Biochemist: The target is the chromosomal replication initiator DnaA C-terminal domain-containing protein.

Target sequence: MNAIATPQASAAVLMAELPILEREVALMERAIALHDRREDLKRQMEARGMAPLSSAATKIELLEVVAARHGLTAGDLIGRGREPSVVRARQEAMHVLYERRYADGTRRWTTTQIGQFLGGRDHSTVVMGIRRHLGRAA

Starting minibinder: SMTEKEIYYKILEIQQQLLDTMEQILDNFKIGRDLLAAYINDGGSKEKVYKVKDKIKRLTDKKNRLQKKLQETEAMLQ

Structure prediction before any mutation:
């Protein structure tokens, strides 16, 4: 401890953040456990001749499909490459993800979630990317 | 009446909604930390921090409703 009188202020900041960090970690652990139970249920269904839901594709699985369609990898689409062919594929991926819905018709992911998944991009980049993709299809 | 297969499909759908909701909560924790740091250190908006806090609360309520629905659906297999 030296002449800087900030240790109590630093400790107060850390103590204020501890309950938030503990809740986040607990939620991560619960999400991992739930995912593992879901994968186990799918294996049980397959073993009993029941087909699992194909509509449950994850973001990464959908991204891999779109990337492969363009001769690219999911990593190319997540990355910062700005070549026109990569940008077009990334914009298609934004649209494909945005169009996914639950059985009740509600969208599965927001543009903010899609942007974060695709390399931390802002939601406005996703909105514009979808528009550019749709403009090319017209 | 629902068959065992139909109950399993419903469980899988609720589990997917629950996982997606948990992911949204985790995303908003990250956003909230960045916005809080901006408010404290860089002249950011306190109101943006409160909006994220309120969104986390709404998502947590949805998570709790989905958890209850999952438990009720799982009970149909007993």
């Amino acid at each position: 401890m030296n002449a800087i009188a900030t240790p109590q202020a630093s400790a107060a900041v850390l103590m204020a953040e501890l309950p938030i960090l503990e809740r986040e970690v607990a939620l991560m652990e619960r999400a991992i456990a739930l995912h593992d139970r879901r994968e186990d249920l799918k294996r049980q269904m397959e073993a009993r001749g029941m087909a699992p839901l194909s509509s449950a594709a994850t973001k990464i699985e959908l991204l891999e499909v779109v990337a492969a369609r363009h001769g690219l990898t999911a990593g190319d689409l997540i990355g910062r490459g700005r070549e026109p062919s990569v940008v077009r594929a990334r914009q298609e991926a934004m649209h494909v993800l945005y169009e996914r819905r639950y059985a009740d018709g509600t969208r599965r992911w927001t543009t903010t979630q899609i942007g974060q998944f695709l390399g931390g991009r802002d939601h406005s980049t996703v909105v514009m990317g979808i528009r550019r993709h749709l403009g090319r299809a017209a | 009446s629902m068959t065992e297969k139909e109950i399993y499909y419903k469980i899988l759908e609720i589990q997917q909604q629950l996982l997606d909701t948990m992911e949204q909560i985790l995303d908003n924790f990250k956003i909230g930390r960045d916005l809080l740091a901006a408010y404290i250190n860089d002249g950011g908006s306190k109101e943006k921090v409160y909006k994220v806090k309120d969104k986390i609360k709404r998502l947590t309520d949805k998570k709790n409703r989905l958890q209850k629905k999952l438990q009720e659906t799982e009970a149909m297999l007993q």

Structural biologist: Every structure and binding effect here is computed, not measured.

Biochemist: The first round is Glu4Ile, in the binder's first helix, where Glu4 forms a salt bridge with target Arg48. Is the variant predicted to outperform the starting design?

Structural biologist: No, they are on par, so Glu4 stays. Ile4 only grazes Arg48, while binder Tyr8 gains packing against it. The salt bridge seems dispensable.

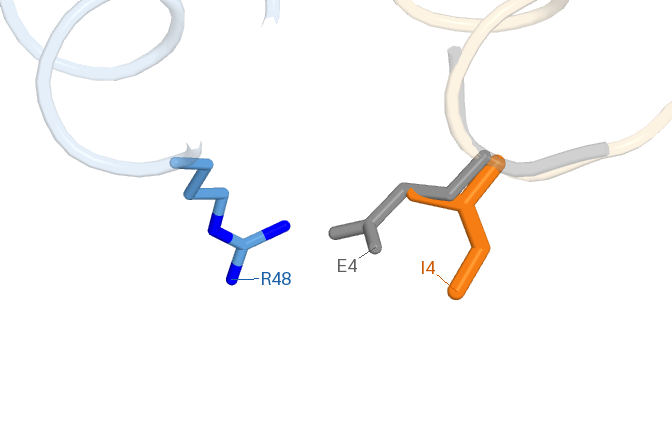
Glu4Ile beside target Arg48, with the old side chain gray, the new one orange and target residues blue. Each close-up shows one of several predicted models, with close polar atoms joined by dashes; the text goes by what most predictions agree on, which may be fewer bonds.

Biochemist: Next is Tyr8Leu + Leu26Tyr. Tyr8 packs against target Leu41, Met45 and Met50 and hydrogen-bonds to Arg48; Leu26 meets target Glu24, Leu27 and Met28. Is the pair beneficial?

Structural biologist: It is predicted to be inconsequential and isn't kept. Leu8 retains the two methionines, and Tyr26 only Glu24. The contacts don't explain why these losses cost so little.

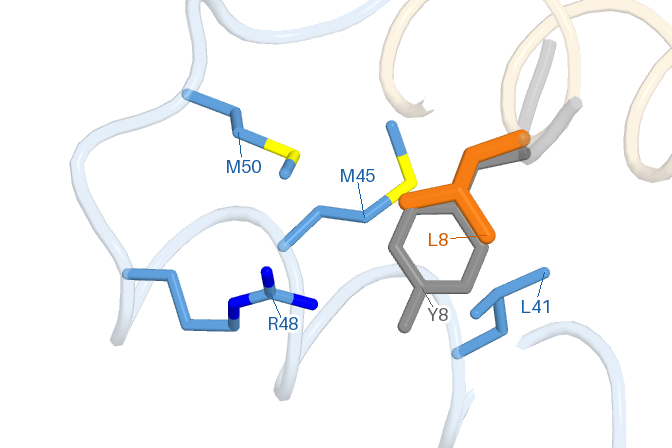
Tyr8Leu with target Leu41, Met45, Arg48 and Met50.

Biochemist: Consider Tyr9His + Arg33Glu. Tyr9 lies against target Met45 and Pro52 and hydrogen-bonds to the Ala51 backbone; Arg33 pairs with target Glu24. Does this raise, lower or preserve predicted binding?

Structural biologist: It lowers it, leaving no reliable model of the complex. Histidine may be too short and polar to replace tyrosine, but the two mutations can't be separated here.

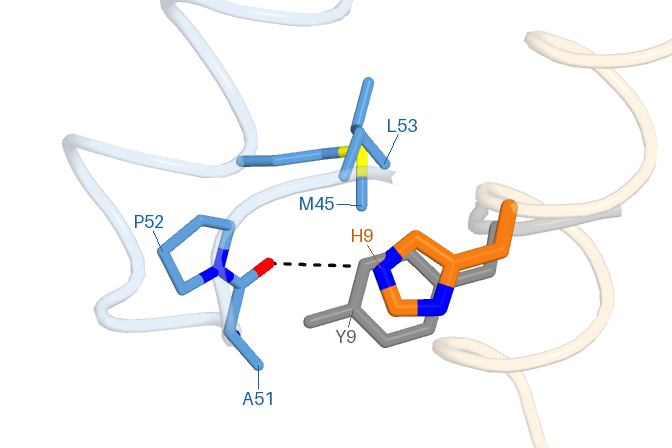
Tyr9His with target Met45, Ala51, Pro52 and Leu53.

Biochemist: Gln15 rests on target Leu34 and Arg38, and Leu19 on target Ala31, Leu34 and His35. Does Gln15Glu + Leu19Ile tend to improve or spoil binding?

Structural biologist: The prediction is that it spoils it, and the binder's placement becomes uncertain. A charge beside Leu34 could be costly, or isoleucine's branch near the backbone could fit poorly.

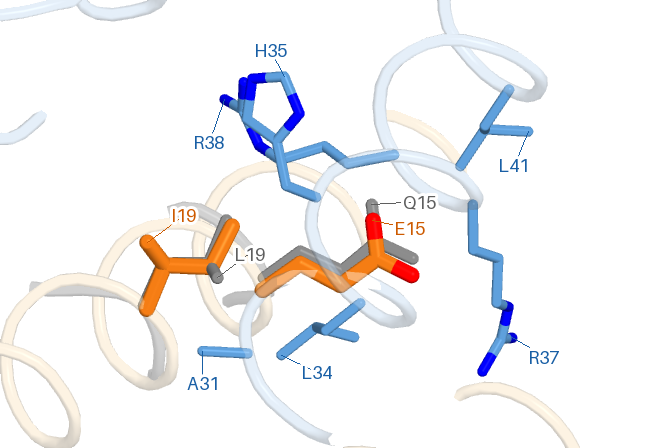
Gln15Glu + Leu19Ile with target Ala31, Leu34, His35 and Arg38.

Biochemist: Assume Leu19Asn + Asp20Glu, changing that leucine and an aspartate that hydrogen-bonds to target Tyr102 and pairs with Arg108. Is binding predicted to drop?

Structural biologist: Yes, and no convincing arrangement emerges. Both Leu19 replacements would fit a need for leucine's shape and nonpolar surface, though neither comes alone.

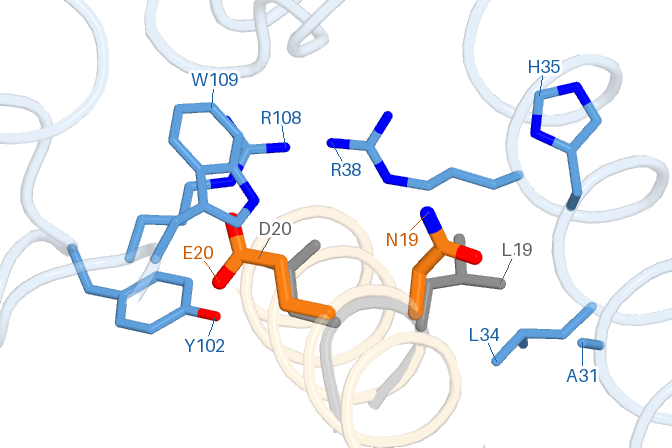
Leu19Asn + Asp20Glu with target Ala31, Leu34, Tyr102 and Arg108.

Biochemist: Ile11 touches target Leu41. Leu12 packs against target Leu41, Lys42 and Met45, and its backbone hydrogen-bonds to Arg38. Does Ile11Thr + Leu12Gln outperform the running best?

Structural biologist: No, it is predicted to underperform, without a dependable docking position. Polar groups probably shed water here and find no hydrogen-bond partners on the target's greasy patch.

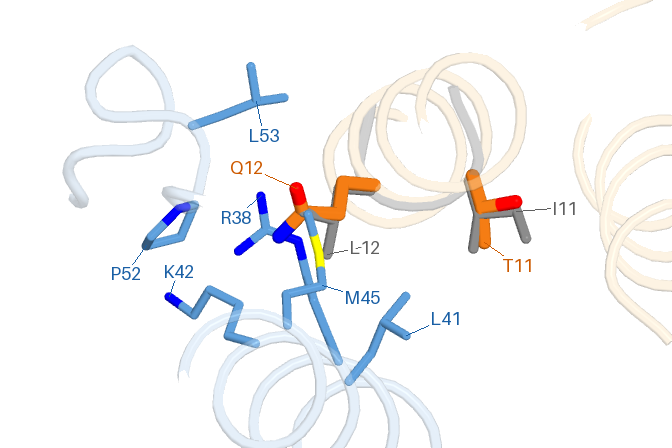
Ile11Thr + Leu12Gln with target Arg38, Leu41, Lys42 and Met45.

Biochemist: Tyr9His + Leu12His changes two residues that both cover target Met45. Can it be regarded as beneficial?

Structural biologist: No, it is computed to be detrimental, and the complex is left uncertain. Two polar rings probably make a poor cover for methionine. The starting design is still the running best.

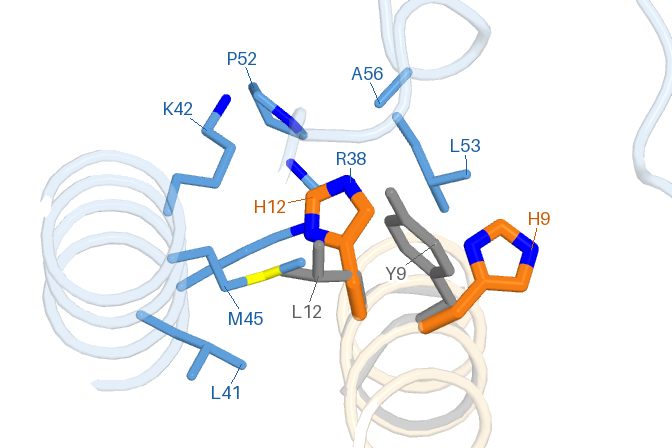
Tyr9His + Leu12His with target Leu41, Met45 and Pro52.

Biochemist: Consider Phe29Met, further along the first helix, where phenylalanine meets target Ile20 and Glu24. What happens to predicted binding?

Structural biologist: It rises, making this the running best. Met29 keeps only Glu24, while binder Arg33 gains contact with target Glu17. A flexible chain may settle against this partly charged surface more easily than a rigid ring.

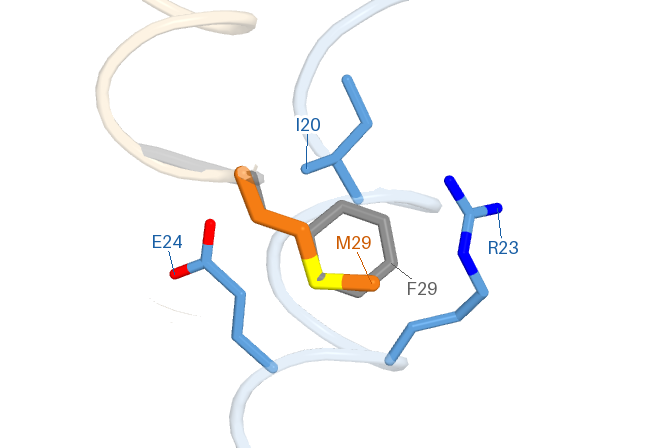
Phe29Met with target Ile20, Arg23 and Glu24.

Biochemist: Tyr9 still sits against target Met45 and Pro52. Does Tyr9Leu improve or spoil binding?

Structural biologist: It is predicted to spoil it, with no trustworthy binding geometry, so Tyr9 stays. This single change suggests that being nonpolar isn't enough. Leucine and histidine both lack tyrosine's reach and hydroxyl.

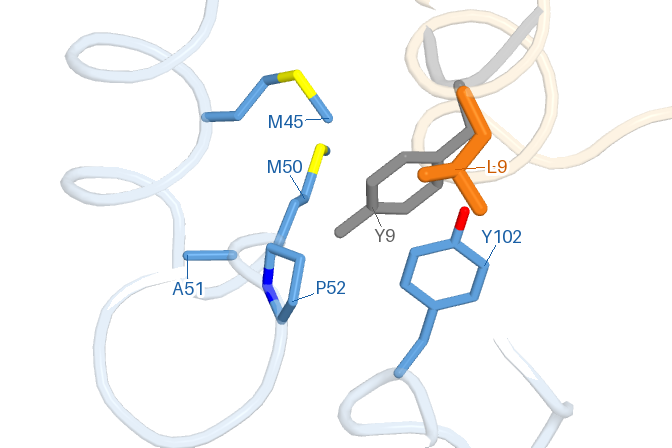
Tyr9Leu with target Met45, Ala51 and Pro52.

Biochemist: Assume Ala37Ser, late in the first helix, where alanine just brushes target Val13 and Glu17. Is binding predicted to drop?

Structural biologist: Yes, so Ala37 stays. Serine brushes the same residues, and the contacts offer no explanation. Its weaker preference for helices might matter.

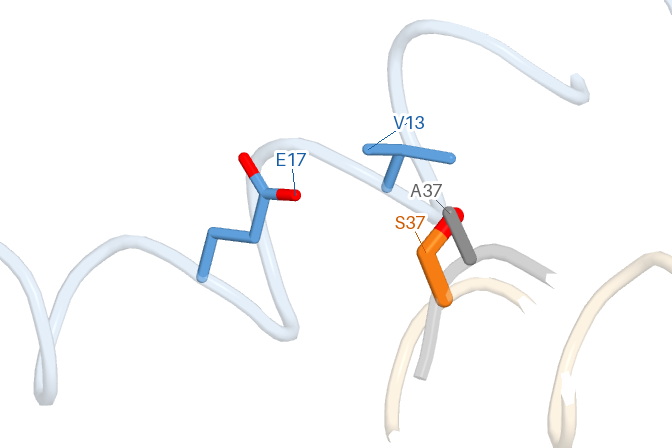
Ala37Ser with target Val13 and Glu17.

Biochemist: Gln16 packs against and hydrogen-bonds to target Arg38, while Ile40, in the binder's loop, touches target Val13. Does Gln16Met + Ile40Thr outperform the running best?

Structural biologist: Yes, in the predictions, and both are carried forward. Met16 lies against target Ala56 and Arg108, binder Leu12 gains target Pro52, and Thr40 scarcely reaches Val13. Methionine's packing may help, but this round can't assign credit.

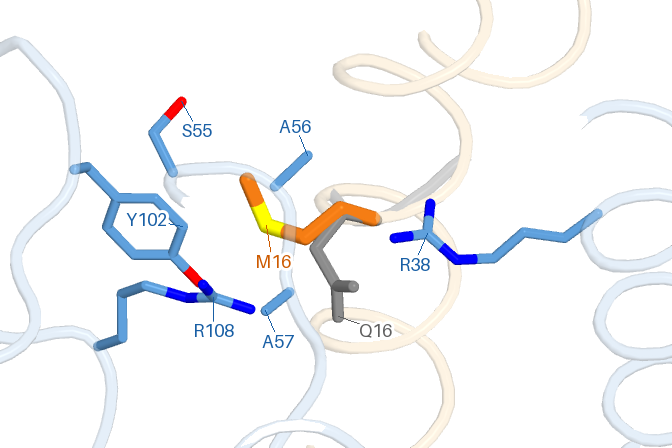
Gln16Met with target Arg38, Ala56 and Arg108.

Biochemist: Met16Gln reverts the residue against target Ala56 and Arg108 while keeping Thr40. Is that beneficial?

Structural biologist: No, it is predicted to be strongly detrimental, so Met16 stays. Glutamine regains the Arg38 hydrogen bond but loses Ala56, and binder Leu12 loses target Pro52. This isolates position 16, where nonpolar packing appears worth much more than that hydrogen bond.

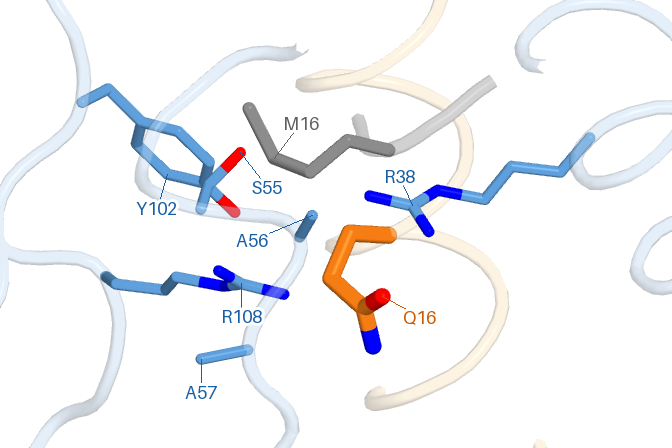
Met16Gln with target Arg38, Ala56 and Arg108.

Biochemist: Consider Leu36Arg, late in the first helix, where leucine hardly reaches target Ala16. Does it raise, lower or preserve predicted binding?

Structural biologist: It raises it and joins the running best. Arg36 forms a salt bridge with target Glu17, and binder Met29 gains target Arg23. A long, positive side chain plausibly makes better use of this acidic neighbor.

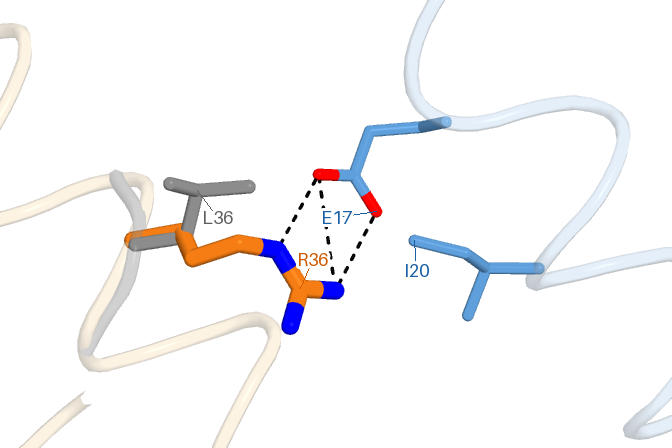
Leu36Arg with target Glu17 and Ile20.

Biochemist: Ile11 still touches target Leu41, and Leu12 packs against target Arg38, Leu41 and Met45. Does Ile11Lys + Leu12Asn improve or spoil binding?

Structural biologist: It is predicted to spoil it badly, and the binder can't be placed with confidence. As before, polar residues probably suit this patch poorly, and lysine adds positive charge near the target's basic residues.

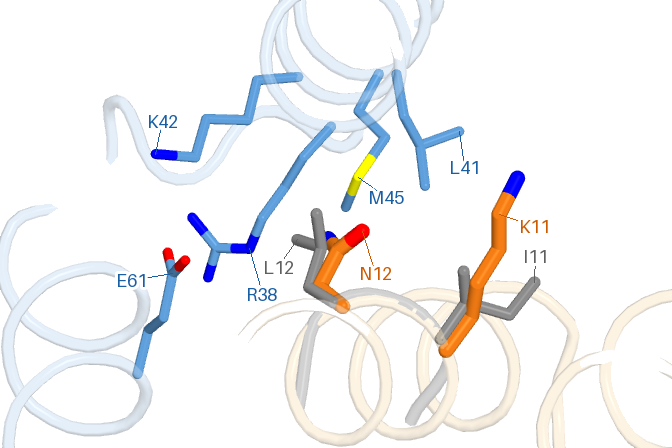
Ile11Lys + Leu12Asn with target Arg38, Leu41, Lys42 and Met45.

Biochemist: Assume Asn41His + Lys63Val. Asn41, in the loop, has no lasting target contact; Lys63, on the second helix, touches target Leu27 near the like-charged Arg30. Is binding predicted to drop?

Structural biologist: No, it stays level, and neither is kept. His41 also makes no stable contact, and Val63 only skims Arg30. Relieving repulsion may offset the lost packing.

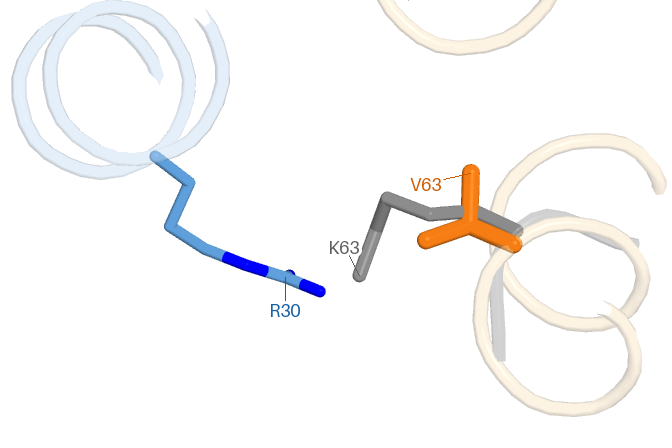
Lys63Val with target Arg30.

Biochemist: Arg33 now touches target Leu21 and pairs with Glu24, while loop residue Asp42 has no consistent partner. Does Arg33Glu + Asp42Glu outperform the running best?

Structural biologist: Yes, it is predicted to, and both are kept. The contacts don't explain it: Glu33 sits near the like-charged target Glu24, Glu42 finds no steady partner, and binder Arg36 loses its salt bridge. Neither mutation can be credited alone.

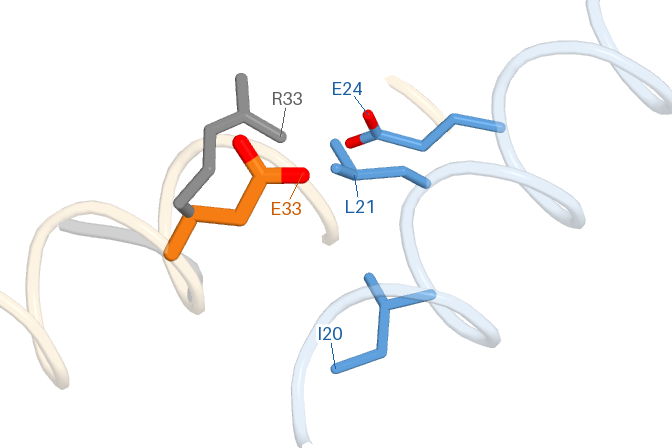
Arg33Glu with target Ile20, Leu21 and Glu24.

Biochemist: Met16 now contacts target Ala56, Thr58 and Arg108, and Met29 contacts target Glu24. Is Met16Gln + Met29Lys beneficial?

Structural biologist: No, predicted binding falls sharply. Gln16 returns to target Arg38 and gives up all three partners, while Lys29 still packs against Glu24. The earlier reversion makes position 16 the likely cause, though lysine's share is unknown.

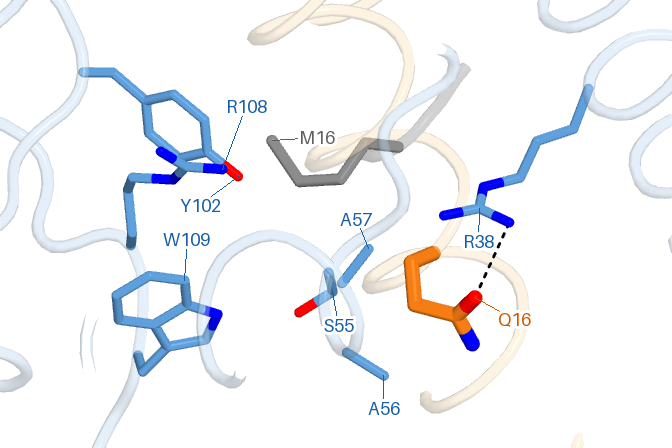
Met16Gln with target Arg38, Ala56 and Arg108.

Biochemist: Which design is best overall?

Structural biologist: The one carrying Gln16Met + Phe29Met + Arg33Glu + Leu36Arg + Ile40Thr + Asp42Glu. Its interface is modelled confidently, and it is predicted to bind far better than the start.

Final sequence: SMTEKEIYYKILEIQMQLLDTMEQILDNMKIGEDLRAAYTNEGGSKEKVYKVKDKIKRLTDKKNRLQKKLQETEAMLQ

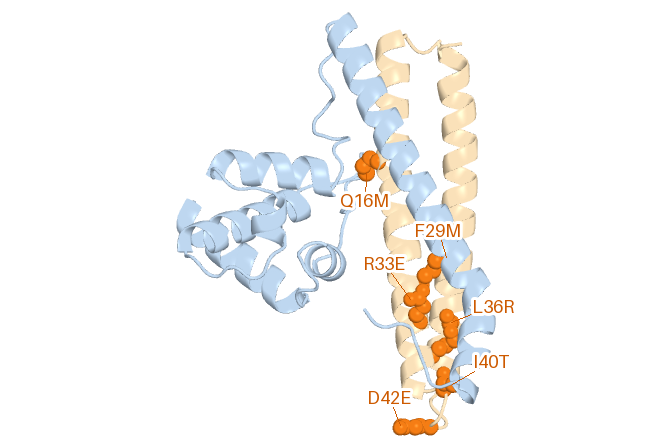
The final complex, with the target pale blue, the binder pale orange and side chains differing from the start as orange spheres.

Biochemist: So what does this target want from a binder?

Structural biologist: The predictions favor a long helix with a largely nonpolar face. The clearest preferences are tyrosine at binder position 9, against target Met45 and Pro52, and methionine at 16, against target Ala56, Thr58 and Arg108. Paired mutations also support keeping Ile11 and Leu12 over target Leu41, and Leu19 over target Ala31 and Leu34.

Toward the helix's far end, they favor methionine over phenylalanine at 29, arginine over leucine at 36 and alanine over serine at 37, although Arg36's salt bridge is absent from the final model. Binder positions 4, 8, 26, 41 and 63 appear tolerant of the changes tried.

They argue against polar residues at 11, 12 and 19, smaller side chains at 9 and glutamine at 16. Nor is a salt bridge a sure guide, since those at 4 and 33 can go without a net predicted cost.